Fitting a nanobody to isopentenyl-diphosphate Delta-isomerase

A tryptophan, flanked by leucine, isoleucine and valine, marks a loop on our target, isopentenyl-diphosphate Delta-isomerase from Dictyostelium discoideum. The binder is a nanobody modelled against this loop and the neighbouring helices. All structures and binding outcomes here are computed, not measured.

Target sequence: MATKSNEENIAEFKGHNEIQIELMKEECIVVDNDDKPIRPGSKKETHLMVNINNGLLHRAFSIFLFNGEGKLLLQQRALEKITFPGYWTNTVCSHPLWIVGSELVEENAQGVKIAAKRKLNHELGVPLDQVNIDDFTFMTKIHYKSESKEDPQWGEHEIDHILIMQKDGITINAEPNEVMDYKYVSQEELDQLFKDEDEGKVKVTPWFRLIALNHLKPWWNNLNNLKPLVEPTNTIHRY

Starting binder: EVQLVESGGGVVQPGGSLRLSCVASRITISDDIMAWYRQTPGNQRDWLATIDFFGIKAYADSVKGRFTVSRDNAKNTVYLQMNSLRPEDTALYYCRDIDHRYWGQGTLVTVSS

Predicted complex (target, then binder):
Amino acid sequence: MATKSNEENIAEFKGHNEIQIELMKEECIVVDNDDKPIRPGSKKETHLMVNINNGLLHRAFSIFLFNGEGKLLLQQRALEKITFPGYWTNTVCSHPLWIVGSELVEENAQGVKIAAKRKLNHELGVPLDQVNIDDFTFMTKIHYKSESKEDPQWGEHEIDHILIMQKDGITINAEPNEVMDYKYVSQEELDQLFKDEDEGKVKVTPWFRLIALNHLKPWWNNLNNLKPLVEPTNTIHRY
Amino acid sequence: EVQLVESGGGVVQPGGSLRLSCVASRITISDDIMAWYRQTPGNQRDWLATIDFFGIKAYADSVKGRFTVSRDNAKNTVYLQMNSLRPEDTALYYCRDIDHRYWGQGTLVTVSS
């Protein structure tokens, strides 16, 4: 294409990577406070703090993937990312797309599970045939808001659907525009990561720290029997 | 390398029809979410239609009822049937594999009398 798009010239995108700017066109699912879909909203619209501070809220999901040894897969967000560049976080954090009809399906959290499979492939290069949507267990929803410190016009405001999967033998070929590093951690290694964050040695996303401190350990201790810990779909933990 | 190749574009009168094809090579798209977009000069690409693995279809309001997306997995191909074409449908039409994030090179549709 011979000419740049108007989005590449918008002041909010000054200094940001062209691939990440292109991703800002994705249509998220705007929701009300009870996680009911309202309309599409672009990733740009839903992640600008001016809109977030006026109450704009979108549906999201977080993947917590464990290997057969019970170690949690973390990613470090690429420096190209518009929000929270370079931060360590859970396996994948992303959102279902309005334009994909199956990702709107709410029964059994099917829509967010379909989106999760897609984003495991997009961000971590996990082949689509290695993941079945039934491998995910939906646990609960959390509602959180956070401003990105590196560029405070951007932030996150989400009803985050938490998905857990335990699986051996997945292939990882991380996408460098999305992920700059990844690792499997034990509970002790995760405790050390938070200690390193407290000492300013690493950065951890606020939603991952929130989930880890308030929710994660009971799930981690019960990976082979998660069903009693699954909460009703109308439960939303507000933070 | 992996390619998505659109074809079927051309010049058509208002009210006419065209069927666009998008053939994938070096990847299998049968399990993939596939979409159609279009672009006019100086503007961003606009989403038109999506078909997912389950066959669920979604359309932009501007084309709903006039365009139909479909797939033929045996031919590794996605189609866009465009009916009741209007001059404002003149654009470069792109196929995209959403799962693998590939774009085609585009096929030009011109709707003019």
């Amino acid at each position: 294409m011979a000419t740049k798009s108007n989005e590449e010239n918008i002041a909010e995108f000054k200094g940001h990577n062209e691939i990440q700017i292109e991703l800002m066109k994705e249509e998220c699912i705007v929701v009300d406070n009870d996680d009911k879909p309202i309309r599409p909203g672009s990733k740009k619209e839903t992640h600008l703090m001016v809109n977030i501070n006026n109450g704009l809220l979108h549906r999201a999901f977080s993947i917590f993937l464990f290997n057969g040894e019970g170690k949690l897969l973390l990613q470090q967000r690429a420096l190209e990312k518009i929000t929270f560049p370079g931060y360590w976080t859970n396996t994948v954090c992303s959102h279902p797309l309005w334009i994909v009809g199956s990702e709107l399906v709410e029964e059994n959290a099917q829509g967010v599970k379909i989106a999760a499979k897609r984003k495991l492939n997009h961000e971590l290069g996990v082949p689509l045939d290695q993941v079945n949507i039934d491998d995910f267990t939906f646990m609960t929803k959390i509602h959180y808001k956070s401003e990105s410190k590196e560029d405070p016009q951007w932030g996150e405001h989400e009803i985050d659907h938490i998905l857990i999967m335990q699986k051996d033998g997945i292939t990882i070929n991380a996408e460098p525009n999305e992920v700059m590093d990844y690792k499997y951690v034990s509970q002790e290694e995760l405790d050390q990561l938070f200690k390193d964050e407290d000492e300013g040695k690493v950065k951890v996303t606020p939603w991952f720290r929130l989930i880890a401190l308030n929710h994660l350990k009971p799930w981690w201790n019960n990976l082979n029997n998660l069903k009693p810990l699954v909460e009703p779909t109308n439960t939303i933990h507000r933070y | 390398e992996v390619q998505l190749v659109e074809s079927g574009g051309g010049v058509v009168q208002p009210g006419g029809s065209l069927r666009l094809s998008c053939v994938a090579s070096r990847i299998t798209i049968s399990d993939d979410i596939m979409a159609w977009y279009r672009q006019t000069p100086g503007n961003q690409r606009d989403w038109l239609a999506t078909i997912d693995f389950f066959g669920i279809k979604a359309y932009a309001d501007s084309v709903k009822g006039r365009f139909t997306v479909s797939r033929d997995n045996a031919k590794n191909t996605v189609y866009l049937q465009m009916n009741s074409l209007r001059p404002e449908d003149t654009a470069l039409y792109y196929c995209r594999d959403i799962d693998h994030r590939y774009w085609g090179q585009g096929t030009l549709v011109t709707v003019s009398s």

Numbering runs sequentially along each chain, without an antibody scheme. Every substitution is made in the binder, on the best design so far, called the current lead.

The first step is Ile98→Asp in CDR3, where isoleucine grazes target Leu97, Ile99, Val100 and Arg118. Is the binder predicted to bind better? No, worse, so the starting design stays. The variant cannot be placed reliably, perhaps because a carboxylate is costly to strip of water beside an oily loop.

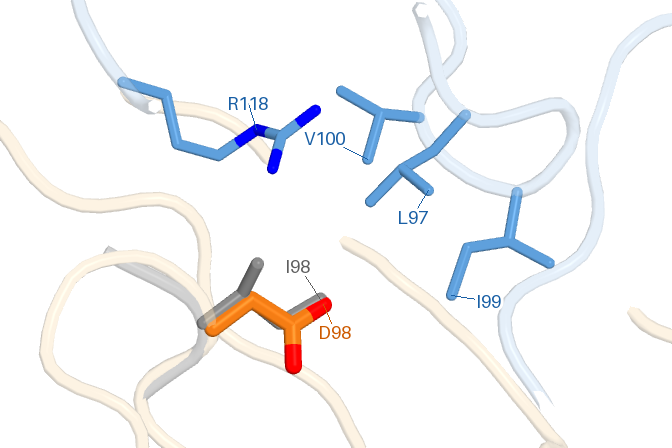
Ile98→Asp laid onto the earlier pose, with the old side chain gray, the new one orange, and target Leu97, Ile99, Val100 and Arg118 blue. Throughout, dashed lines are the polar contacts of just the one model drawn; only those that persist from model to model count as bonds in the text.

Binder Ala58, in CDR2, just reaches target Ile99 and Gly101. Would Ala58→Met disrupt binding? No, it greatly enhances predicted binding, and this variant becomes the current lead. Methionine settles against those residues and extends to target Leu104. Its long, flexible, nonpolar side chain probably fills space that alanine leaves empty.

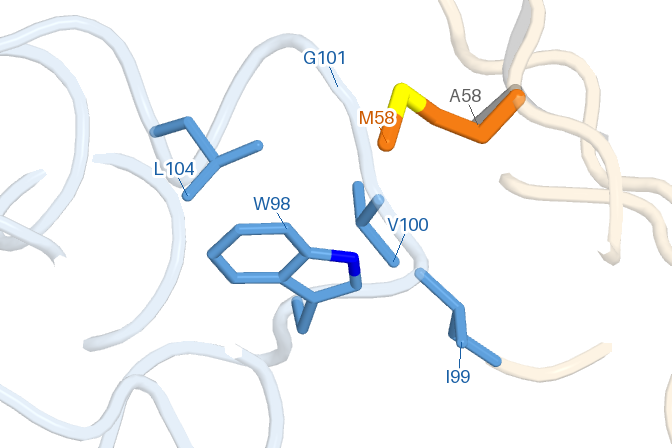
Ala58→Met beside target Trp98, Ile99, Gly101 and Leu104.

Binder Ile56 rests on target Gly101 and Ser102, and binder Arg101 on target His122. Is Ile56→Phe with Arg101→Gln an improvement or a regression? A predicted regression. Phenylalanine keeps the CDR2 contacts and adds target Val105, while glutamine in CDR3 trades His122 for target Leu23. Either the bulkier ring or the loss of arginine could be responsible.

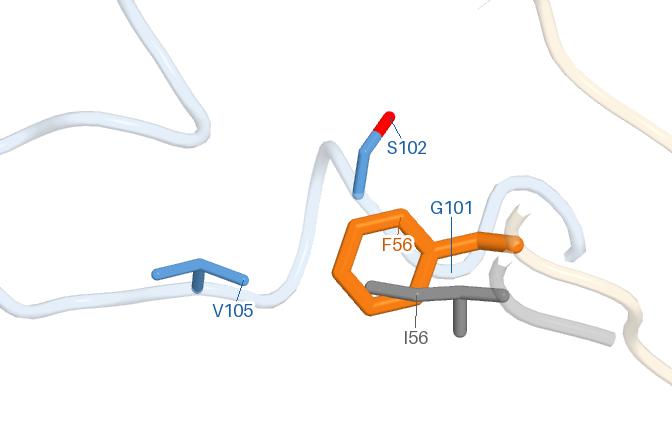
Ile56→Phe beside target Gly101, Ser102 and Val105.

Binder Asp32, in CDR1, has no lasting contact, and His100, in CDR3, brushes target His122 and Leu128. How would Asp32→Tyr with His100→Leu change engagement? The pair strengthens modelled engagement and is carried forward. Tyrosine skims target Asn121, and leucine lies against target Glu22 and Leu23.

The pose also shifts. Binder Ile33 meets target Arg118, binder Phe53 meets target Leu128, and framework Arg45 forms a salt bridge with target Glu22, while binder Gln44 and Met58 leave target Lys25 and Leu104, respectively. New nonpolar packing may favour this fit, but neither substitution can be credited alone.

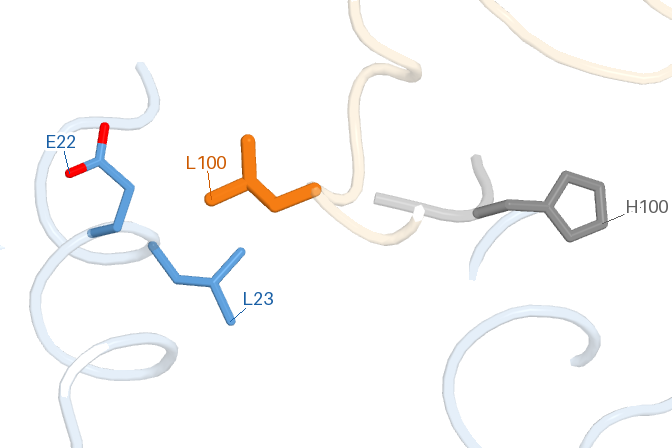
His100→Leu near target Glu22 and Leu23, with the old binder laid onto the new pose.

Binder Thr28, in CDR1, has no regular partner. Asp99, in CDR3, sits against target Arg118 and His122 and forms salt bridges with Arg118 and Lys119, although the target's like-charged Glu26 is close. Is complex formation favoured or disfavoured by Thr28→Ala with Asp99→Asn? Disfavoured, in the prediction. Alanine makes no steady contact. Asparagine keeps the packing and hydrogen-bonds to Arg118, but the salt bridges vanish, as does that between binder Arg96 and target Glu22. Lost attraction plausibly outweighs any relief from repulsion.

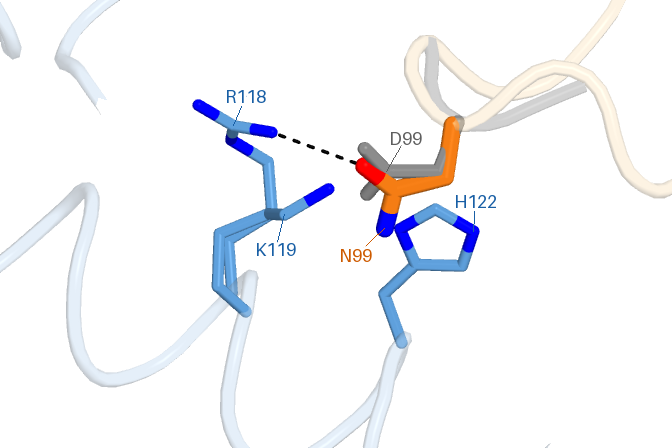
Asp99→Asn beside target Arg118, Lys119 and His122.

Binder Ile56 still lies against target Gly101 and Ser102. Does the binder bind better with Ile56→Val? No, predicted binding is about the same, and the current lead keeps isoleucine. Valine only brushes Ser102, suggesting that the extra carbon contributes little.

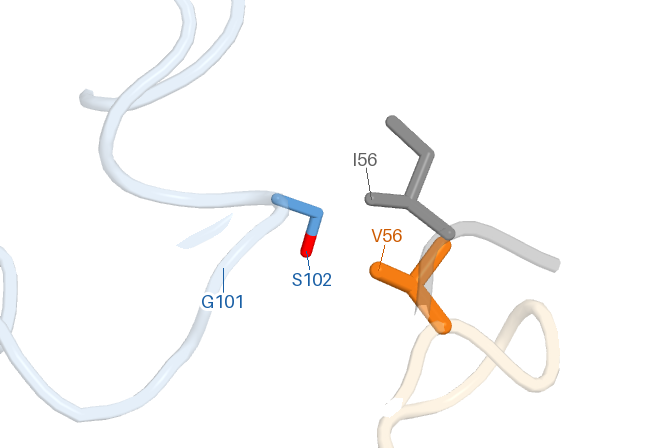
Ile56→Val beside target Gly101 and Ser102.

Binder Phe53, in CDR2, nestles among target Ile114, Arg118 and Leu128, while binder Asp99 pairs with target Arg118 and Lys119. Would Phe53→Tyr with Asp99→Asn disrupt binding? Yes, predicted binding is severely disrupted. Tyrosine retains only Ile114, and asparagine again offers a hydrogen bond in place of salt bridges. The losses of packing and charge may add together.

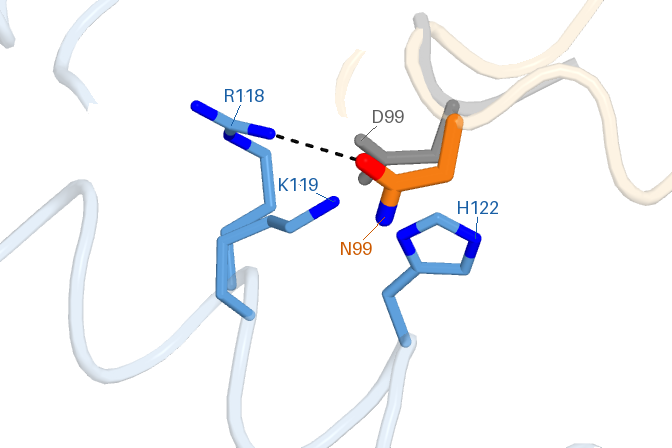
The Asp99→Asn substitution with target Arg118, Lys119 and His122.

This step combines Ile56→Val, beside target Gly101 and Ser102, with Asp99→Asn, facing target Arg118 and Lys119. Is the variant an improvement or a regression? A regression in computed binding. Valine holds Gly101, asparagine forms no salt bridge, and binder Ile33 and Phe54 lose target Arg118 and Ser102, respectively. Because valine alone makes little difference, the missing charge is the likelier cause.

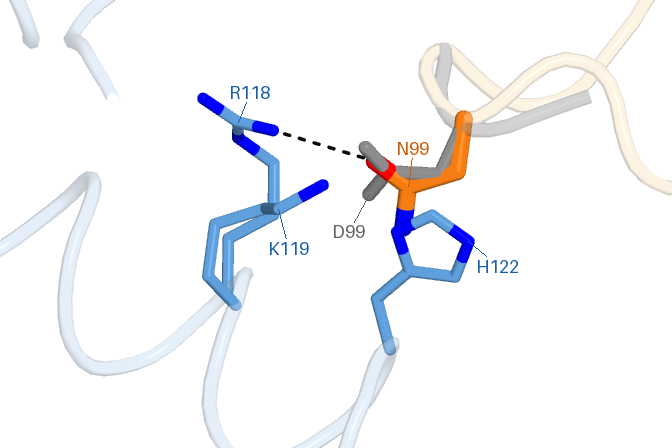
Target Arg118, Lys119 and His122 around Asp99→Asn.

Binder Tyr32 lightly contacts target Asn121, and binder Asp99 engages target Arg118, Lys119 and His122. How would Tyr32→Leu with Asp99→Arg change engagement? The pair sharply weakens predicted engagement. Leucine finds no steady partner, and arginine exchanges the aspartate's contacts for a hydrogen bond to Asn121. Some contacts appear elsewhere, but binder Arg45 loses target Glu22, and binder Ile98 loses target Leu97 and Ile99. A positive side chain is probably repelled by this basic patch, though the removal of tyrosine may also matter.

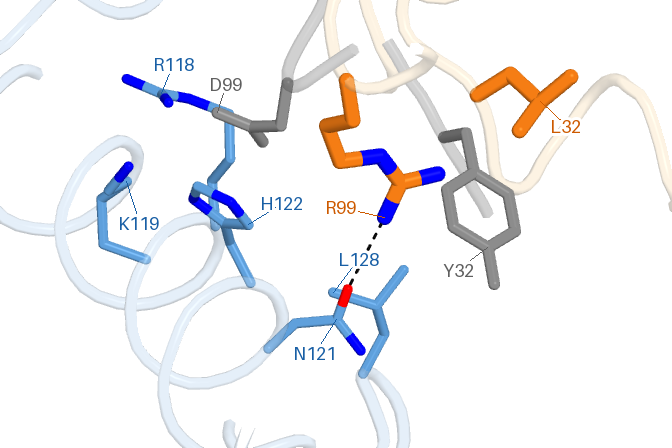
Asp99→Arg and Tyr32→Leu with target Arg118, Lys119, Asn121, His122 and Leu128.

Binder Thr50, in CDR2, touches target Ile99 and Val100 and hydrogen-bonds to the Ile99 backbone. Binder Ile98 fits against target Leu97, Ile99, Val100 and Arg118. Is complex formation favoured or disfavoured by Thr50→Lys with Ile98→Asp? It is predicted to be strongly disfavoured. No trustworthy pose emerges, so new contacts cannot be read. Both substitutions bring charge to the hydrophobic loop, a likely mismatch.

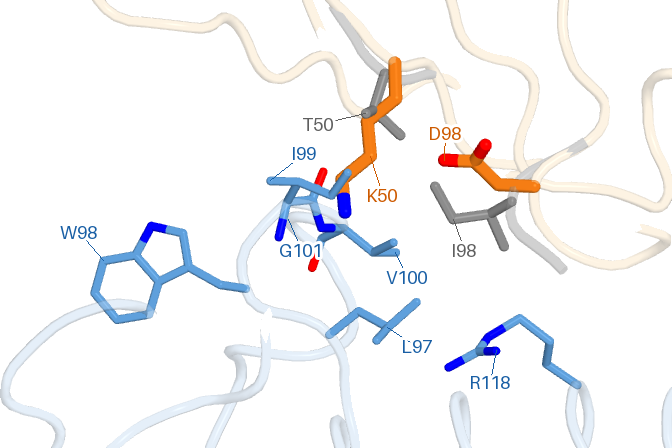
Ile98→Asp and Thr50→Lys laid onto the earlier pose, with target Leu97 through Gly101 and Arg118.

Binder Asp52, in CDR2, hydrogen-bonds to the backbone and side chain of target Ser102. Binder Arg101 hydrogen-bonds to target Asn121 and leans on His122. Does the binder bind better with Asp52→Ser and Arg101→Lys? No, it is predicted to bind far worse, and its placement becomes uncertain. Serine may be too short to replace the carboxylate, and lysine lacks arginine's flat hydrogen-bonding group, but their effects cannot be separated.

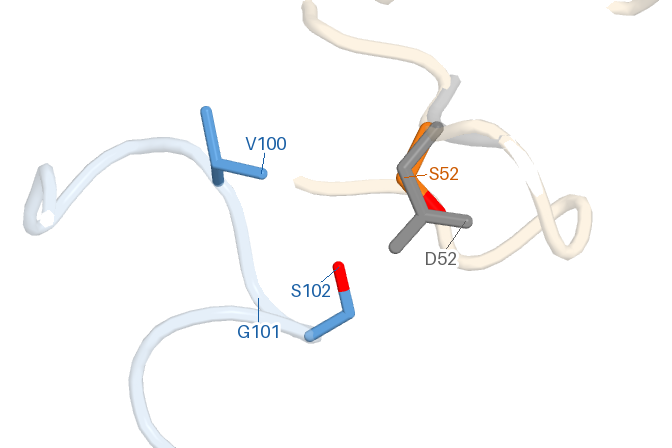
Asp52→Ser with target Val100, Gly101 and Ser102.

Binder Ile33, in CDR1, contacts target Val100 and Arg118, and binder Ile56 contacts target Gly101 and Ser102. Would Ile33→Val with Ile56→Val disrupt binding? No, it enhances predicted binding, and both valines enter the current lead. Val33 keeps the same partners and Val56 keeps Gly101, while target Val100 gains contact with binder Asp52 and loses binder Ile98. Since Ile56→Val alone is neutral, the gain probably depends on Val33, alone or in combination. The contacts do not clearly explain why.

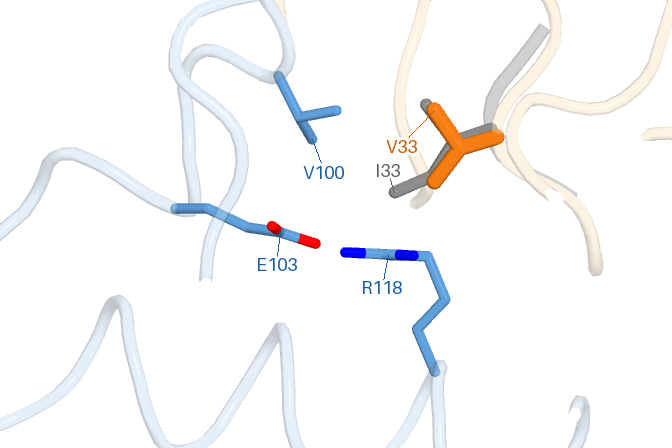
Ile33→Val beside target Val100, Glu103 and Arg118.

Binder Asp31, in CDR1, rests on target Leu128, and binder Asp99 still pairs with target Arg118 and Lys119. Is Asp31→Glu with Asp99→Asn an improvement or a regression? A modelled regression. Glutamate only grazes Leu128, and the salt bridges disappear, although binder Phe53 gains target Ile114. Charge loss is again a plausible cause, perhaps compounded by looser CDR1 packing.

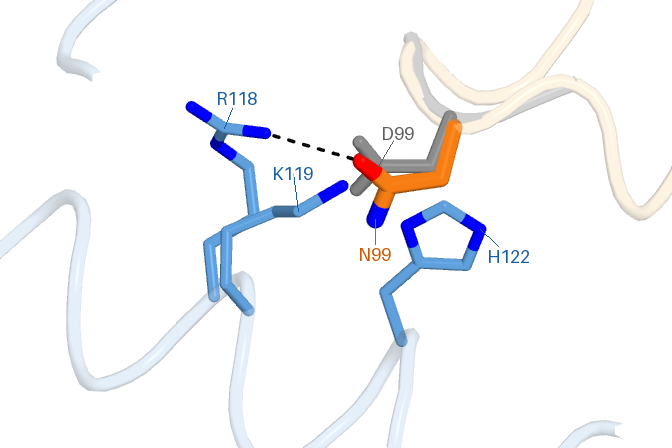
Asp99→Asn near target Arg118, Lys119 and His122.

Thr28→Ala with Asp99→Asn now returns on the lead carrying both valines. The threonine has no stable contact, and the aspartate meets target Arg118, Lys119 and His122. Is complex formation favoured or disfavoured? Strongly disfavoured, as computed. Alanine remains unengaged, and asparagine hydrogen-bonds to Arg118 but loses its packing there as well as the salt bridges. Binder Ile98 also leaves Arg118, and binder Arg101 loses its bond to target Asn121. This wider loosening of CDR3 may explain the larger penalty.

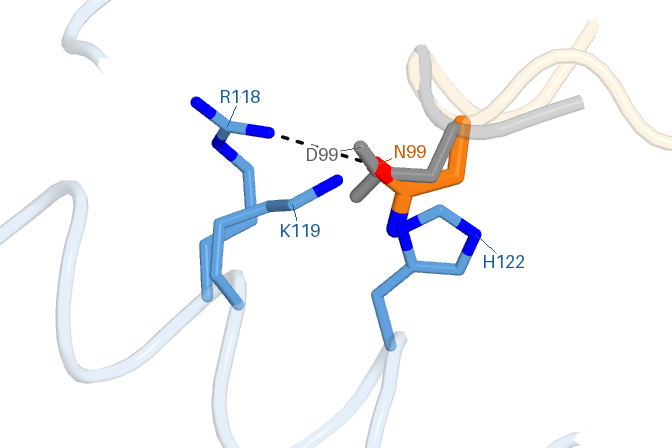
Asp99→Asn shown with target Arg118, Lys119 and His122.

Binder Phe53 lies against target Arg118 and Leu128, while binder Arg101 engages target Asn121 and His122. How would Phe53→Tyr with Arg101→Leu change engagement? The pair leaves predicted engagement about unchanged and is not kept. Tyrosine moves against target Ile114 and hydrogen-bonds to its backbone, and leucine finds target Ile19 and Leu23. These gains may offset the losses, which include the salt bridge from binder Arg45 to target Glu22.

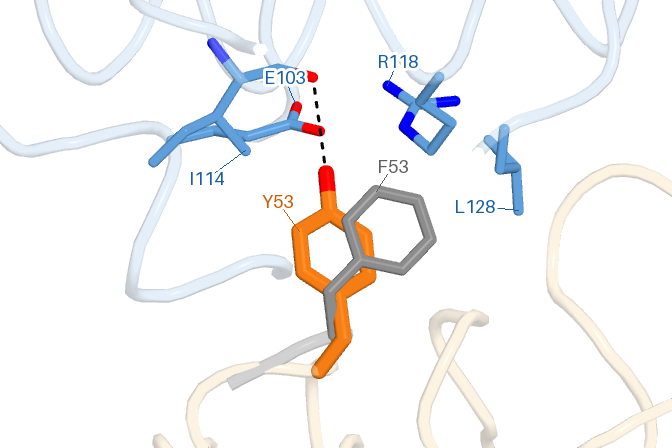
Phe53→Tyr with target Glu103, Ile114, Arg118 and Leu128.

The best design overall carries Asp32→Tyr, Ile33→Val, Ile56→Val, Ala58→Met and His100→Leu. Its interface is modelled with confidence, and its predicted binding is far better than that of the starting design.

Final binder: EVQLVESGGGVVQPGGSLRLSCVASRITISDYVMAWYRQTPGNQRDWLATIDFFGVKMYADSVKGRFTVSRDNAKNTVYLQMNSLRPEDTALYYCRDIDLRYWGQGTLVTVSS

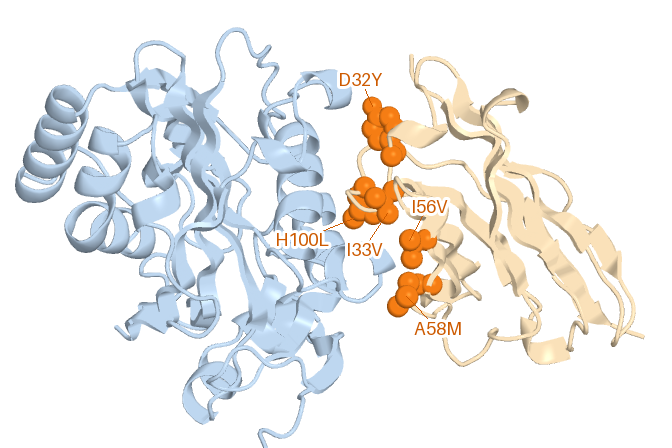
The final complex, with the target pale blue, the binder pale orange, and side chains that differ from the start as orange spheres.

Against the target's hydrophobic loop, the predictions favour a largely nonpolar binder surface made of Val33, Trp47, Thr50, Met58 and Ile98. The long methionine is the clearest single gain, while valine suffices at position 56. Binder Thr50 and Asp52 add hydrogen bonds to target Ile99 and Ser102, respectively, although neither is tested alone.

Along the helices, the predictions favour complementary charges bordered by hydrophobic packing. Binder Asp99 faces target Arg118 and Lys119, and binder Arg45 and Arg96 face target Glu22. Binder Leu100 covers target Leu23, and the binder's aromatic Phe53 covers target Arg118 and Leu128. Binder positions 53 and 101 have some latitude, accepting tyrosine and leucine together. The changes to avoid, on these predictions, are putting charge at binder position 98, and possibly 50, and neutralising or reversing the negative charge at binder position 99.